# Nanobody substitutions against a helix-hairpin-helix protein

The target, a helix-hairpin-helix protein from the Terrabacteria group: MVRCGEAAVRILVGMGEKELPRTSRPAESALRAVGVTDLVELAKWTRADLAALHGVGPKAIRILGEALSAAGLAFSGE

The starting binder, a 124-residue nanobody: QVQLQESGGGLVQPGGSLRLSCAASGFTFSKYIYSWVRQAPGEGREWVSDIFVSGHITFYADSVKGRFTIARDNVKNTLYLLMDSLKSDDTAVYYCARRNSYVGIRDLSGIDHWGQGTQVTVSS

Computed backbone of the complex, before any changes:
């Protein structure tokens, strides 16, 4: 059996493909505090606005950007 | 010295419009998150709206959503509140406020400087 089952199941379930990636406890807490719970909401934010959130650093922003790109999305204005 | 100075308040009839301004000086305006907060006669202060550093991300109290627009001009160091479809319930002193962080967004906590306020009166 090839390893495609888990990734395919996530795509078939739907909502899973829009979930935020794991970053860090501080970054996750900050995003939750401002109502960003999935990639669709995240795409409304610019990098500058995210950087204003304490706990959301360059590493977290890179991880979030990669997740947006993988989902066919981007930060606002990109 | 940090200063925030509101202007543009006044007397207006129900259904009318006003534009409030908040001039900032003594600090780097573009670095901060800002809020509008209002206080009706005999009431506590009520959070109205927030705006993040780029101006793209905004939040509104349910009572003003669709009627009020927060905006900022990072070149002129000015915060705005555009108020449309005003109701008598909007009568209040309106304060601009600088936030020290996103903590307390949609609420009053996290504000480190307040303006002196400008009176808005909506009366027929």
């Amino acid at each position: 059996m090839v390893r495609c089952g888990e990734a395919a199941v996530r795509i078939l379930v739907g909502m899973g493909e829009k979930e935020l990636p794991r970053t860090s406890r501080p970054a996750e807490s900050a995003l939750r505090a401002v109502g960003v719970t999935d990639l669709v909401e995240l795409a409304k934010w610019t990098r500058a606005d995210l950087a204003a959130l304490h706990g959301v650093g360059p590493k977290a922003i890179r991880i979030l950007g990669e997740a947006l790109s993988a989902a066919g999305l981007a930060f606002s204005g990109e | 010295q940090v200063q925030l100075q509101e202007s543009g308040g006044g007397l207006v009839q129900p259904g009318g419009s006003l534009r409030l301004s908040c001039a900032a000086s003594g600090f780097t305006f573009s670095k901060y998150i800002y809020s509008w907060v209002r206080q009706a006669p005999g009431e506590g202060r009520e959070w109205v709206s927030d705006i993040f550093v780029s101006g793209h991300i905004t939040f509104y109290a349910d009572s003003v959503k669709g009627r009020f627009t927060i905006a900022r001009d990072n070149v002129k160091n000015t915060l705005y509140l555009l108020m449309d479809s005003l109701k008598s319930d909007d009568t209040a002193v309106y304060y601009c406020a600088r936030r020290n962080s996103y903590v307390g967004i949609r609420d009053l906590s996290g504000i480190d400087h307040w303006g002196q306020g400008t009176q808005v009166t909506v009366s027929s």

The site on the target comprises Ala33, Val34, Lys44, Ala48, Asp49 and Ala52 in helices, and Trp45, Thr46, Leu53 and His54 in loops. All structures and binding effects here are computed, not measured.

Each round alters the parent, meaning the best design so far. The first parent is the starting nanobody, which has no reliable placement on the target. Substitutions are always in the binder, whose residues are numbered sequentially rather than by an antibody scheme.

## Round 1: phenylalanine 52 to asparagine, histidine 56 to methionine, arginine 106 to phenylalanine

Is this variant predicted to bind more or less avidly than the parent?

Less avidly. CDR2 trades two rings for an amide and a flexible nonpolar chain, while CDR3 trades a positive charge for a ring. Neither design is placed reliably, so contacts cannot assign the blame.

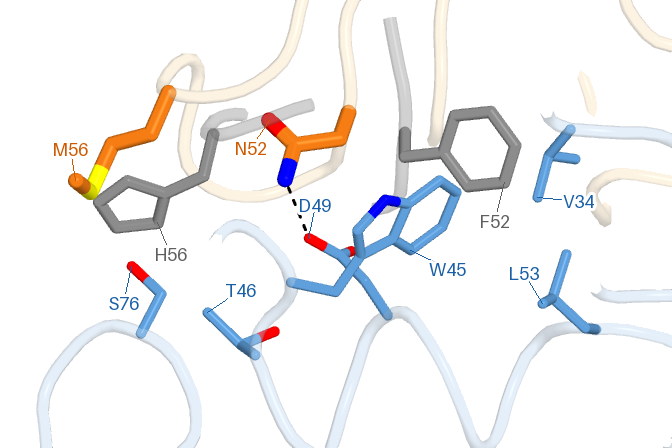
Phenylalanine 52 to asparagine and histidine 56 to methionine, with old side chains gray, new ones orange, and target residues including Trp45 and Asp49 blue. Throughout, dashed lines are the polar contacts of just the one model drawn; the text counts only contacts that most of the models share.

## Round 2: serine 54 to arginine

Is there any binding benefit from serine 54 to arginine?

None; it is a predicted liability. A small hydroxyl side chain in CDR2 becomes long and positively charged. Its bulk may be unwelcome, but the binding geometry is uncertain before and after.

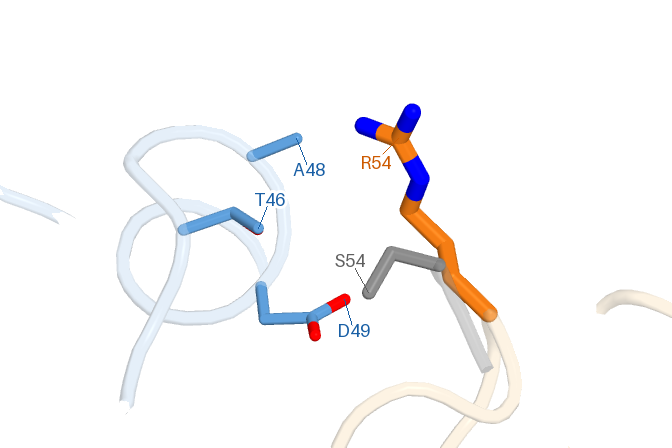
Serine 54 to arginine, with the target's Thr46, Ala48 and Asp49.

## Round 3: arginine 106 to tryptophan

If the binder carried arginine 106 to tryptophan, would binding get stronger?

No, predicted binding stays about the same. Replacing this CDR3 charge with a large aromatic surface leaves the nanobody's position unresolved, and the substitution is not kept.

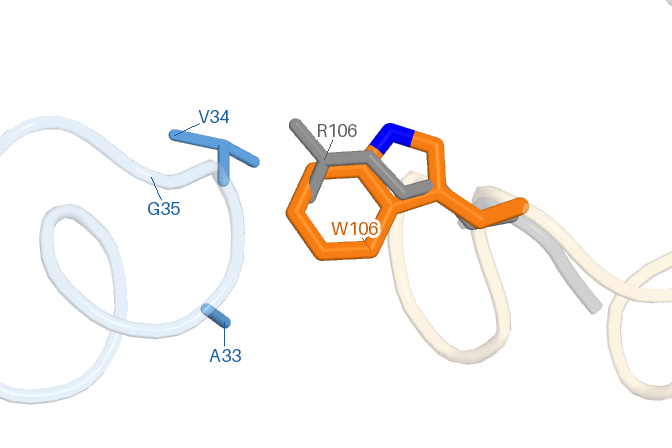
Arginine 106 to tryptophan, with the target's Ala33, Val34 and Gly35.

## Round 4: isoleucine 57 to proline

Which better describes the isoleucine 57 to proline variant: a stronger binder than the parent, or a weaker one?

A weaker one, by prediction. Proline restricts the backbone and removes its amide hydrogen, which could distort CDR2, though there are no dependable contacts to confirm this.

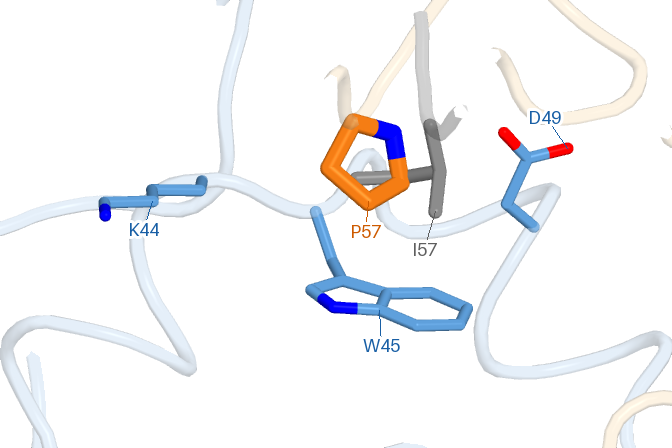
Isoleucine 57 to proline, with the target's Lys44, Trp45 and Asp49.

## Round 5: phenylalanine 52 to histidine, serine 54 to tyrosine, tyrosine 102 to tryptophan

What do these substitutions do to binding?

They impair predicted binding. Position 52 becomes more polar, while position 54 in CDR2 and position 102 in CDR3 both grow. The complex remains uncertain, and the effects cannot be separated.

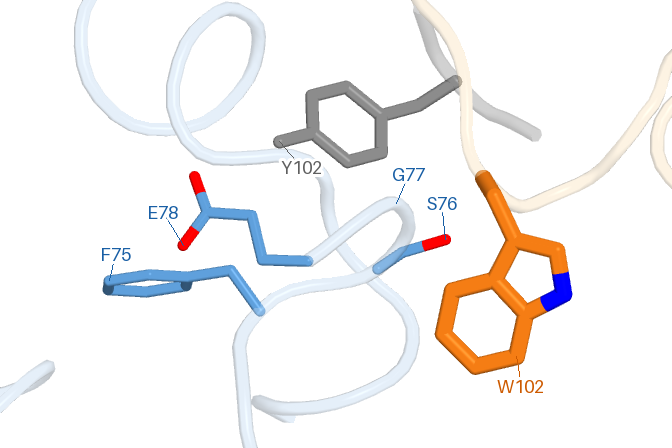
Tyrosine 102 to tryptophan, with the parent laid onto the variant's pose and the target's Phe75, Ser76, Gly77 and Glu78 drawn.

## Round 6: phenylalanine 52 to tyrosine

Is the phenylalanine 52 to tyrosine variant predicted to be the better binder?

No, it is predicted to be worse. The only addition is a hydroxyl on a CDR2 ring. This suggests that the position prefers a wholly nonpolar side chain, although no trustworthy structure shows why.

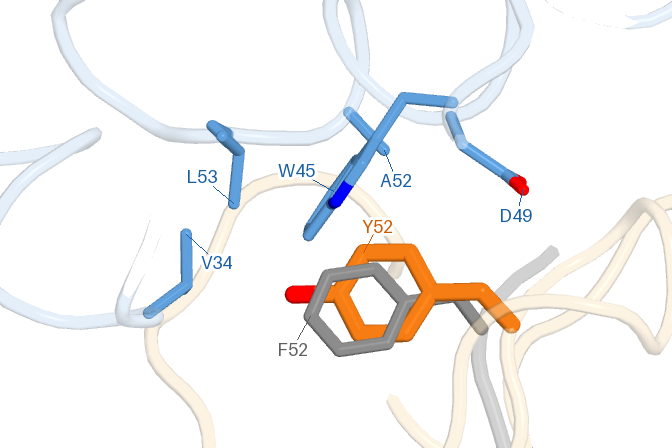
Phenylalanine 52 to tyrosine, with target residues including Trp45, Asp49 and Leu53.

## Round 7: isoleucine 57 to phenylalanine, tyrosine 102 to isoleucine, arginine 106 to threonine

Does this variant bind more or less avidly than the parent?

About equally avidly, as modelled. CDR2 gains a ring, and CDR3 loses a ring and a charge. A tie between two poorly placed designs says little about what these positions need, and the parent stays.

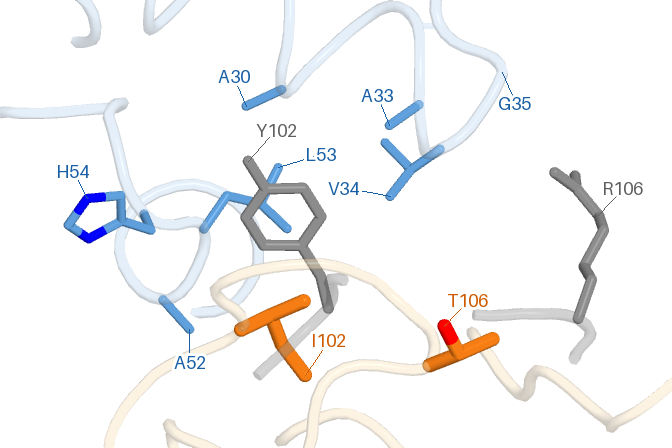
Tyrosine 102 to isoleucine and arginine 106 to threonine, with target residues including Val34, Leu53 and His54.

## Round 8: phenylalanine 52 to tyrosine, histidine 56 to tyrosine, arginine 106 to lysine

Does binding benefit from this combination?

No, it is a computed liability. Position 56 stays aromatic and position 106 stays positive. Tyr52, unfavorable alone in round 6, may contribute, but no reliable contacts explain the result. The starting nanobody remains the parent.

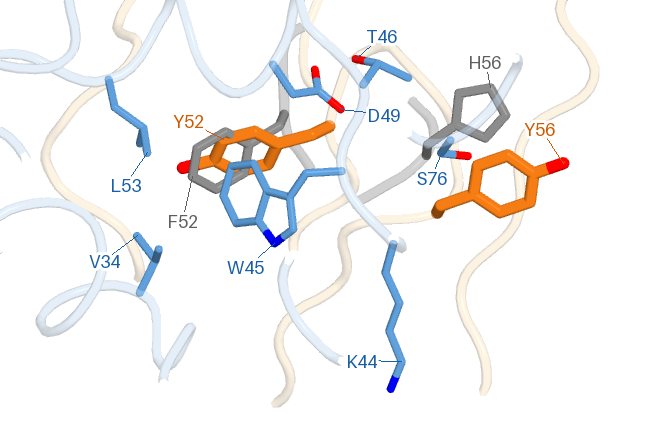
Phenylalanine 52 to tyrosine and histidine 56 to tyrosine, with target residues including Trp45, Thr46 and Asp49.

## Round 9: phenylalanine 52 to leucine, histidine 56 to serine, isoleucine 105 to arginine

If the binder carried these substitutions, would binding get stronger?

Yes, it is predicted to get far stronger, and the variant becomes the parent. The previously unplaced nanobody now has a well-defined position. In CDR2, Leu52 rests against the target's Trp45 and Asp49, while Ser56 only grazes Asp49. Arg105 in CDR3 makes no consistent contact with the target.

Unchanged residues supply much of the interface: the binder's Val53 and Ser54 hydrogen-bond to the target's Asp49, and its Phe59 and Tyr102 cover hydrophobic surface. A smaller residue at 56 may let CDR2 settle, or Arg105 may act through the shape of CDR3, but this round isolates no substitution.

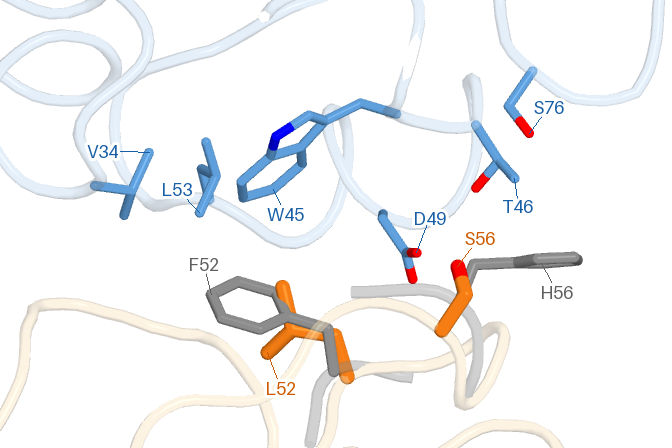
Phenylalanine 52 to leucine and histidine 56 to serine, with target residues including Trp45, Thr46 and Asp49.

## Round 10: serine 54 to arginine, phenylalanine 59 to tyrosine, tyrosine 102 to histidine

Is this variant a stronger binder than the parent, or a weaker one?

A far weaker one, by prediction. In the parent, Ser54 hydrogen-bonds to the target's Asp49 through both backbone and side chain, and Phe59 in CDR2 lies against the target's Val34 and Trp45. Tyr102 covers the target's Val34 and Leu53, and its backbone hydrogen-bonds to that of Ala52 and His54.

With all three replaced, the defined placement is lost. Arginine might seem a natural partner for aspartate, but it probably cannot reproduce serine's close fit. Either of the other substitutions could also be responsible.

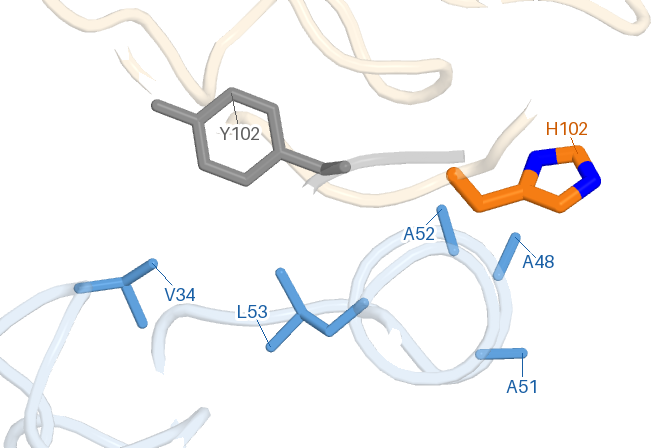
Tyrosine 102 to histidine, with the variant laid onto the parent's pose and target residues including Val34, Ala52 and Leu53.

## Round 11: isoleucine 57 to phenylalanine

What does isoleucine 57 to phenylalanine do to binding?

It leaves predicted binding essentially unchanged, so isoleucine stays. Ile57 leans on the target's Trp45, and Phe57 keeps that contact while also reaching Asp49. However, the binder's Phe59 loses its own contact with Trp45, so the gain and loss plausibly cancel.

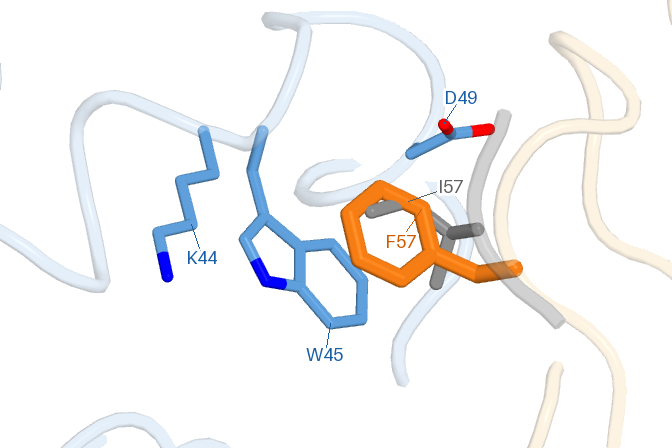
Isoleucine 57 to phenylalanine, with the target's Lys44, Trp45 and Asp49.

## Round 12: leucine 52 to tyrosine, valine 53 to asparagine, phenylalanine 59 to tryptophan

Is this variant predicted to be the better binder?

No, it is predicted to be far worse. The parent's Leu52 and Phe59 both meet the target's Trp45, while Val53 touches the target's Ala48 and offers a backbone hydrogen bond to Asp49. The variant has no dependable placement. Two larger side chains and a new polar amide may spoil the fit of CDR2, though their individual shares are unknown.

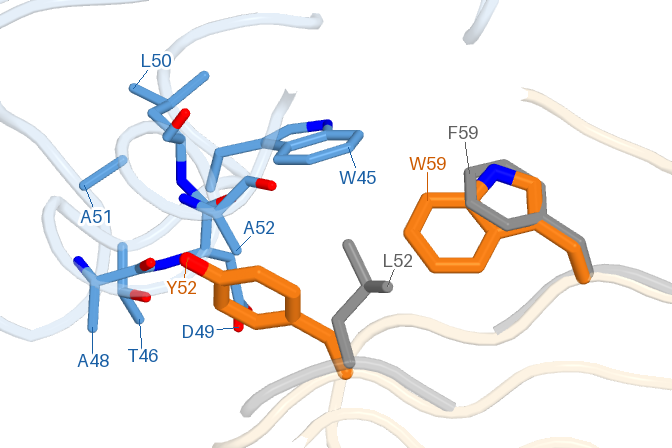
Leucine 52 to tyrosine and phenylalanine 59 to tryptophan, with the variant laid onto the parent's pose and target residues including Trp45, Ala48 and Asp49.

## Round 13: tyrosine 102 to methionine

Does the tyrosine 102 to methionine variant bind more or less avidly than the parent?

Far less avidly, as computed. Removing the ring that lies on the target's Val34 and Leu53 is enough to make the whole placement uncertain. Methionine is hydrophobic and has the same backbone, so the ring's shape and rigidity may be what supports the backbone pairing with the target's Ala52 and His54. Isoleucine here accompanies a tie in round 7, but that parent has no defined interface to lose.

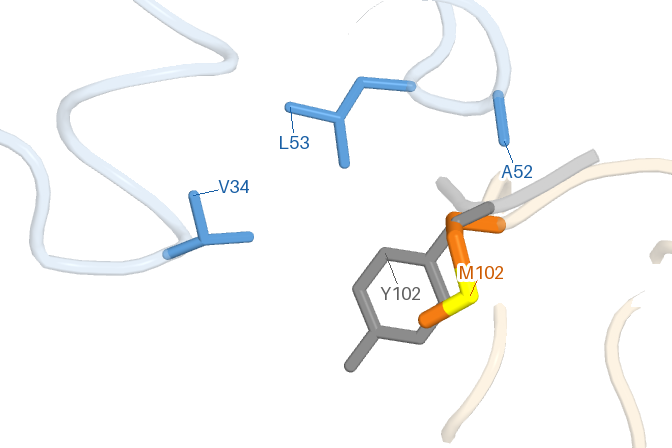
Tyrosine 102 to methionine, with the target's Val34, Ala52 and Leu53.

## Round 14: valine 103 to tyrosine

Is there any binding benefit from valine 103 to tyrosine?

Yes, a predicted benefit, and this variant becomes the parent. Val103 in CDR3 scarcely reaches the target's His54, whereas Tyr103 sits against it. The longer, flat side chain probably gives the histidine ring more surface to rest on.

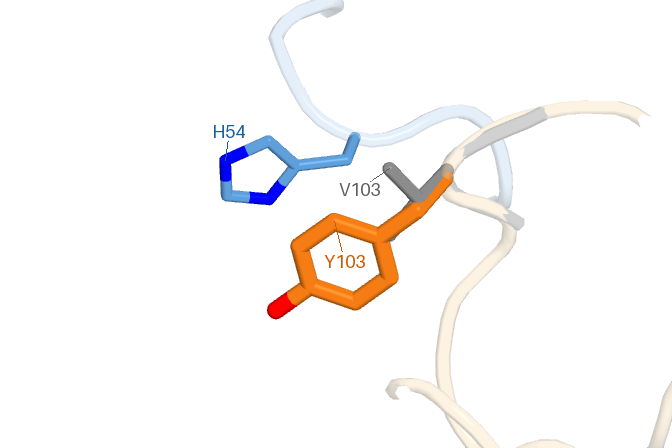
Valine 103 to tyrosine, with the target's His54.

## Round 15: serine 54 to asparagine, serine 101 to tryptophan, tyrosine 102 to tryptophan

Would binding get stronger with these substitutions?

No, it is expected to weaken greatly. The parent's Ser101 in CDR3 only brushes the target's Ala52, Leu53 and His54, but Ser54 hydrogen-bonds to the target's Asp49 and Tyr102 anchors CDR3. Enlarging all three leaves the nanobody without a clear position. Crowding is a plausible cause, though it cannot be pinned on one residue.

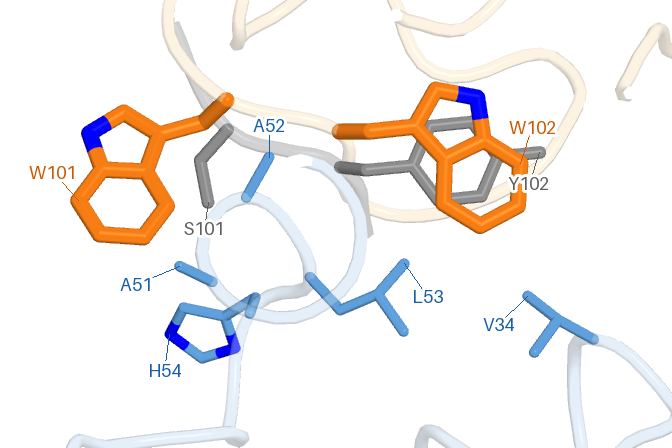
Serine 101 to tryptophan and tyrosine 102 to tryptophan, with target residues including Ala52, Leu53 and His54.

## Round 16: leucine 52 to phenylalanine

Does leucine 52 to phenylalanine make a stronger binder than the parent, or a weaker one?

A stronger one, by prediction, and it becomes the parent. Phe52 keeps leucine's contacts with the target's Trp45 and Asp49 and extends to Leu53, probably filling the hydrophobic patch more fully.

This restores the starting residue. The gain in round 9 therefore likely comes from Ser56, Arg105 or both, a reminder that a favorable combination can contain an unhelpful substitution.

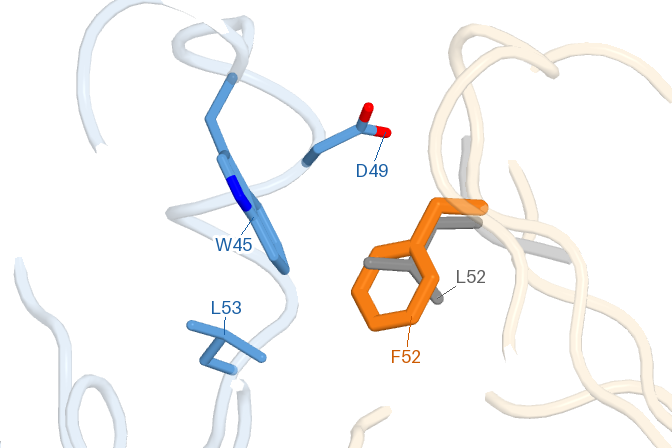
Leucine 52 to phenylalanine, with the target's Trp45, Asp49 and Leu53.

## Round 17: tyrosine 103 to isoleucine

Is the tyrosine 103 to isoleucine variant predicted to be the better binder?

No, it is predicted to be worse, and tyrosine stays. Both side chains lie against the target's His54, so contact alone does not explain the difference. Since valine also trails tyrosine, a flat ring may suit this histidine better than a branched aliphatic chain.

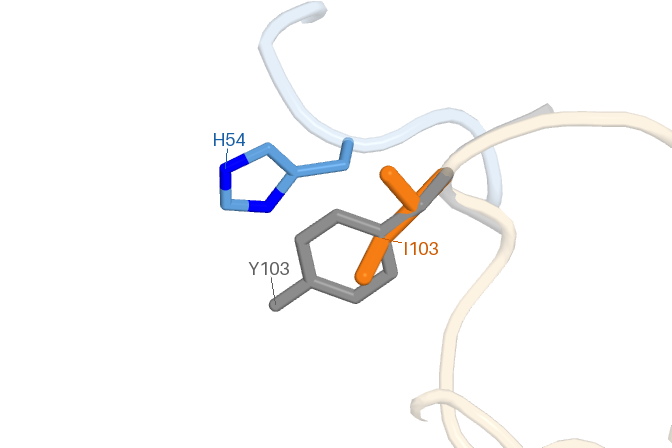
Tyrosine 103 to isoleucine, with the target's His54.

## What this target wants from a binder

The best design overall is the round 16 variant: QVQLQESGGGLVQPGGSLRLSCAASGFTFSKYIYSWVRQAPGEGREWVSDIFVSGSITFYADSVKGRFTIARDNVKNTLYLLMDSLKSDDTAVYYCARRNSYYGRRDLSGIDHWGQGTQVTVSS

It differs from the start by histidine 56 to serine, valine 103 to tyrosine and isoleucine 105 to arginine. It is predicted to bind far better, through a confidently modelled interface.

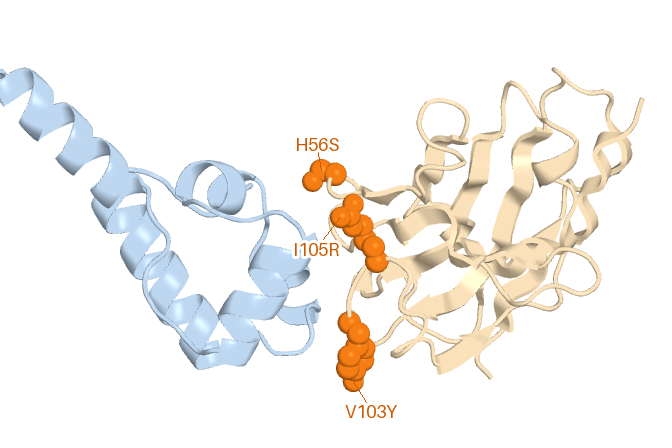
The whole final complex, with the target pale blue, the binder pale orange and side chains that differ from the start as orange spheres.

The predictions favor nonpolar cover for the target's Val34, Trp45 and Leu53, with close hydrogen bonds to its Asp49. In CDR2, phenylalanine at 52 does better than leucine or tyrosine. Phe59 extends the cover, and position 57 accepts isoleucine or phenylalanine about equally. The binder's Ser54 and the backbone of Val53 supply the hydrogen bonds, while Ile33 in CDR1 rests on the target's Ala52.

In CDR3, the predictions favor tyrosine at 102, which combines hydrophobic contact with backbone pairing, and tyrosine at 103 against the target's His54. Ser56 and Arg105 are worth keeping together, although they make little direct contact and their separate roles are unresolved.

The predictions disfavor tyrosine at 52, arginine at 54, proline at 57, methionine at 102, and valine or isoleucine at 103. They also disfavor the combinations that enlarge Ser54 or Phe59 while changing other contact residues, which suggests that this interface has limited room for added bulk.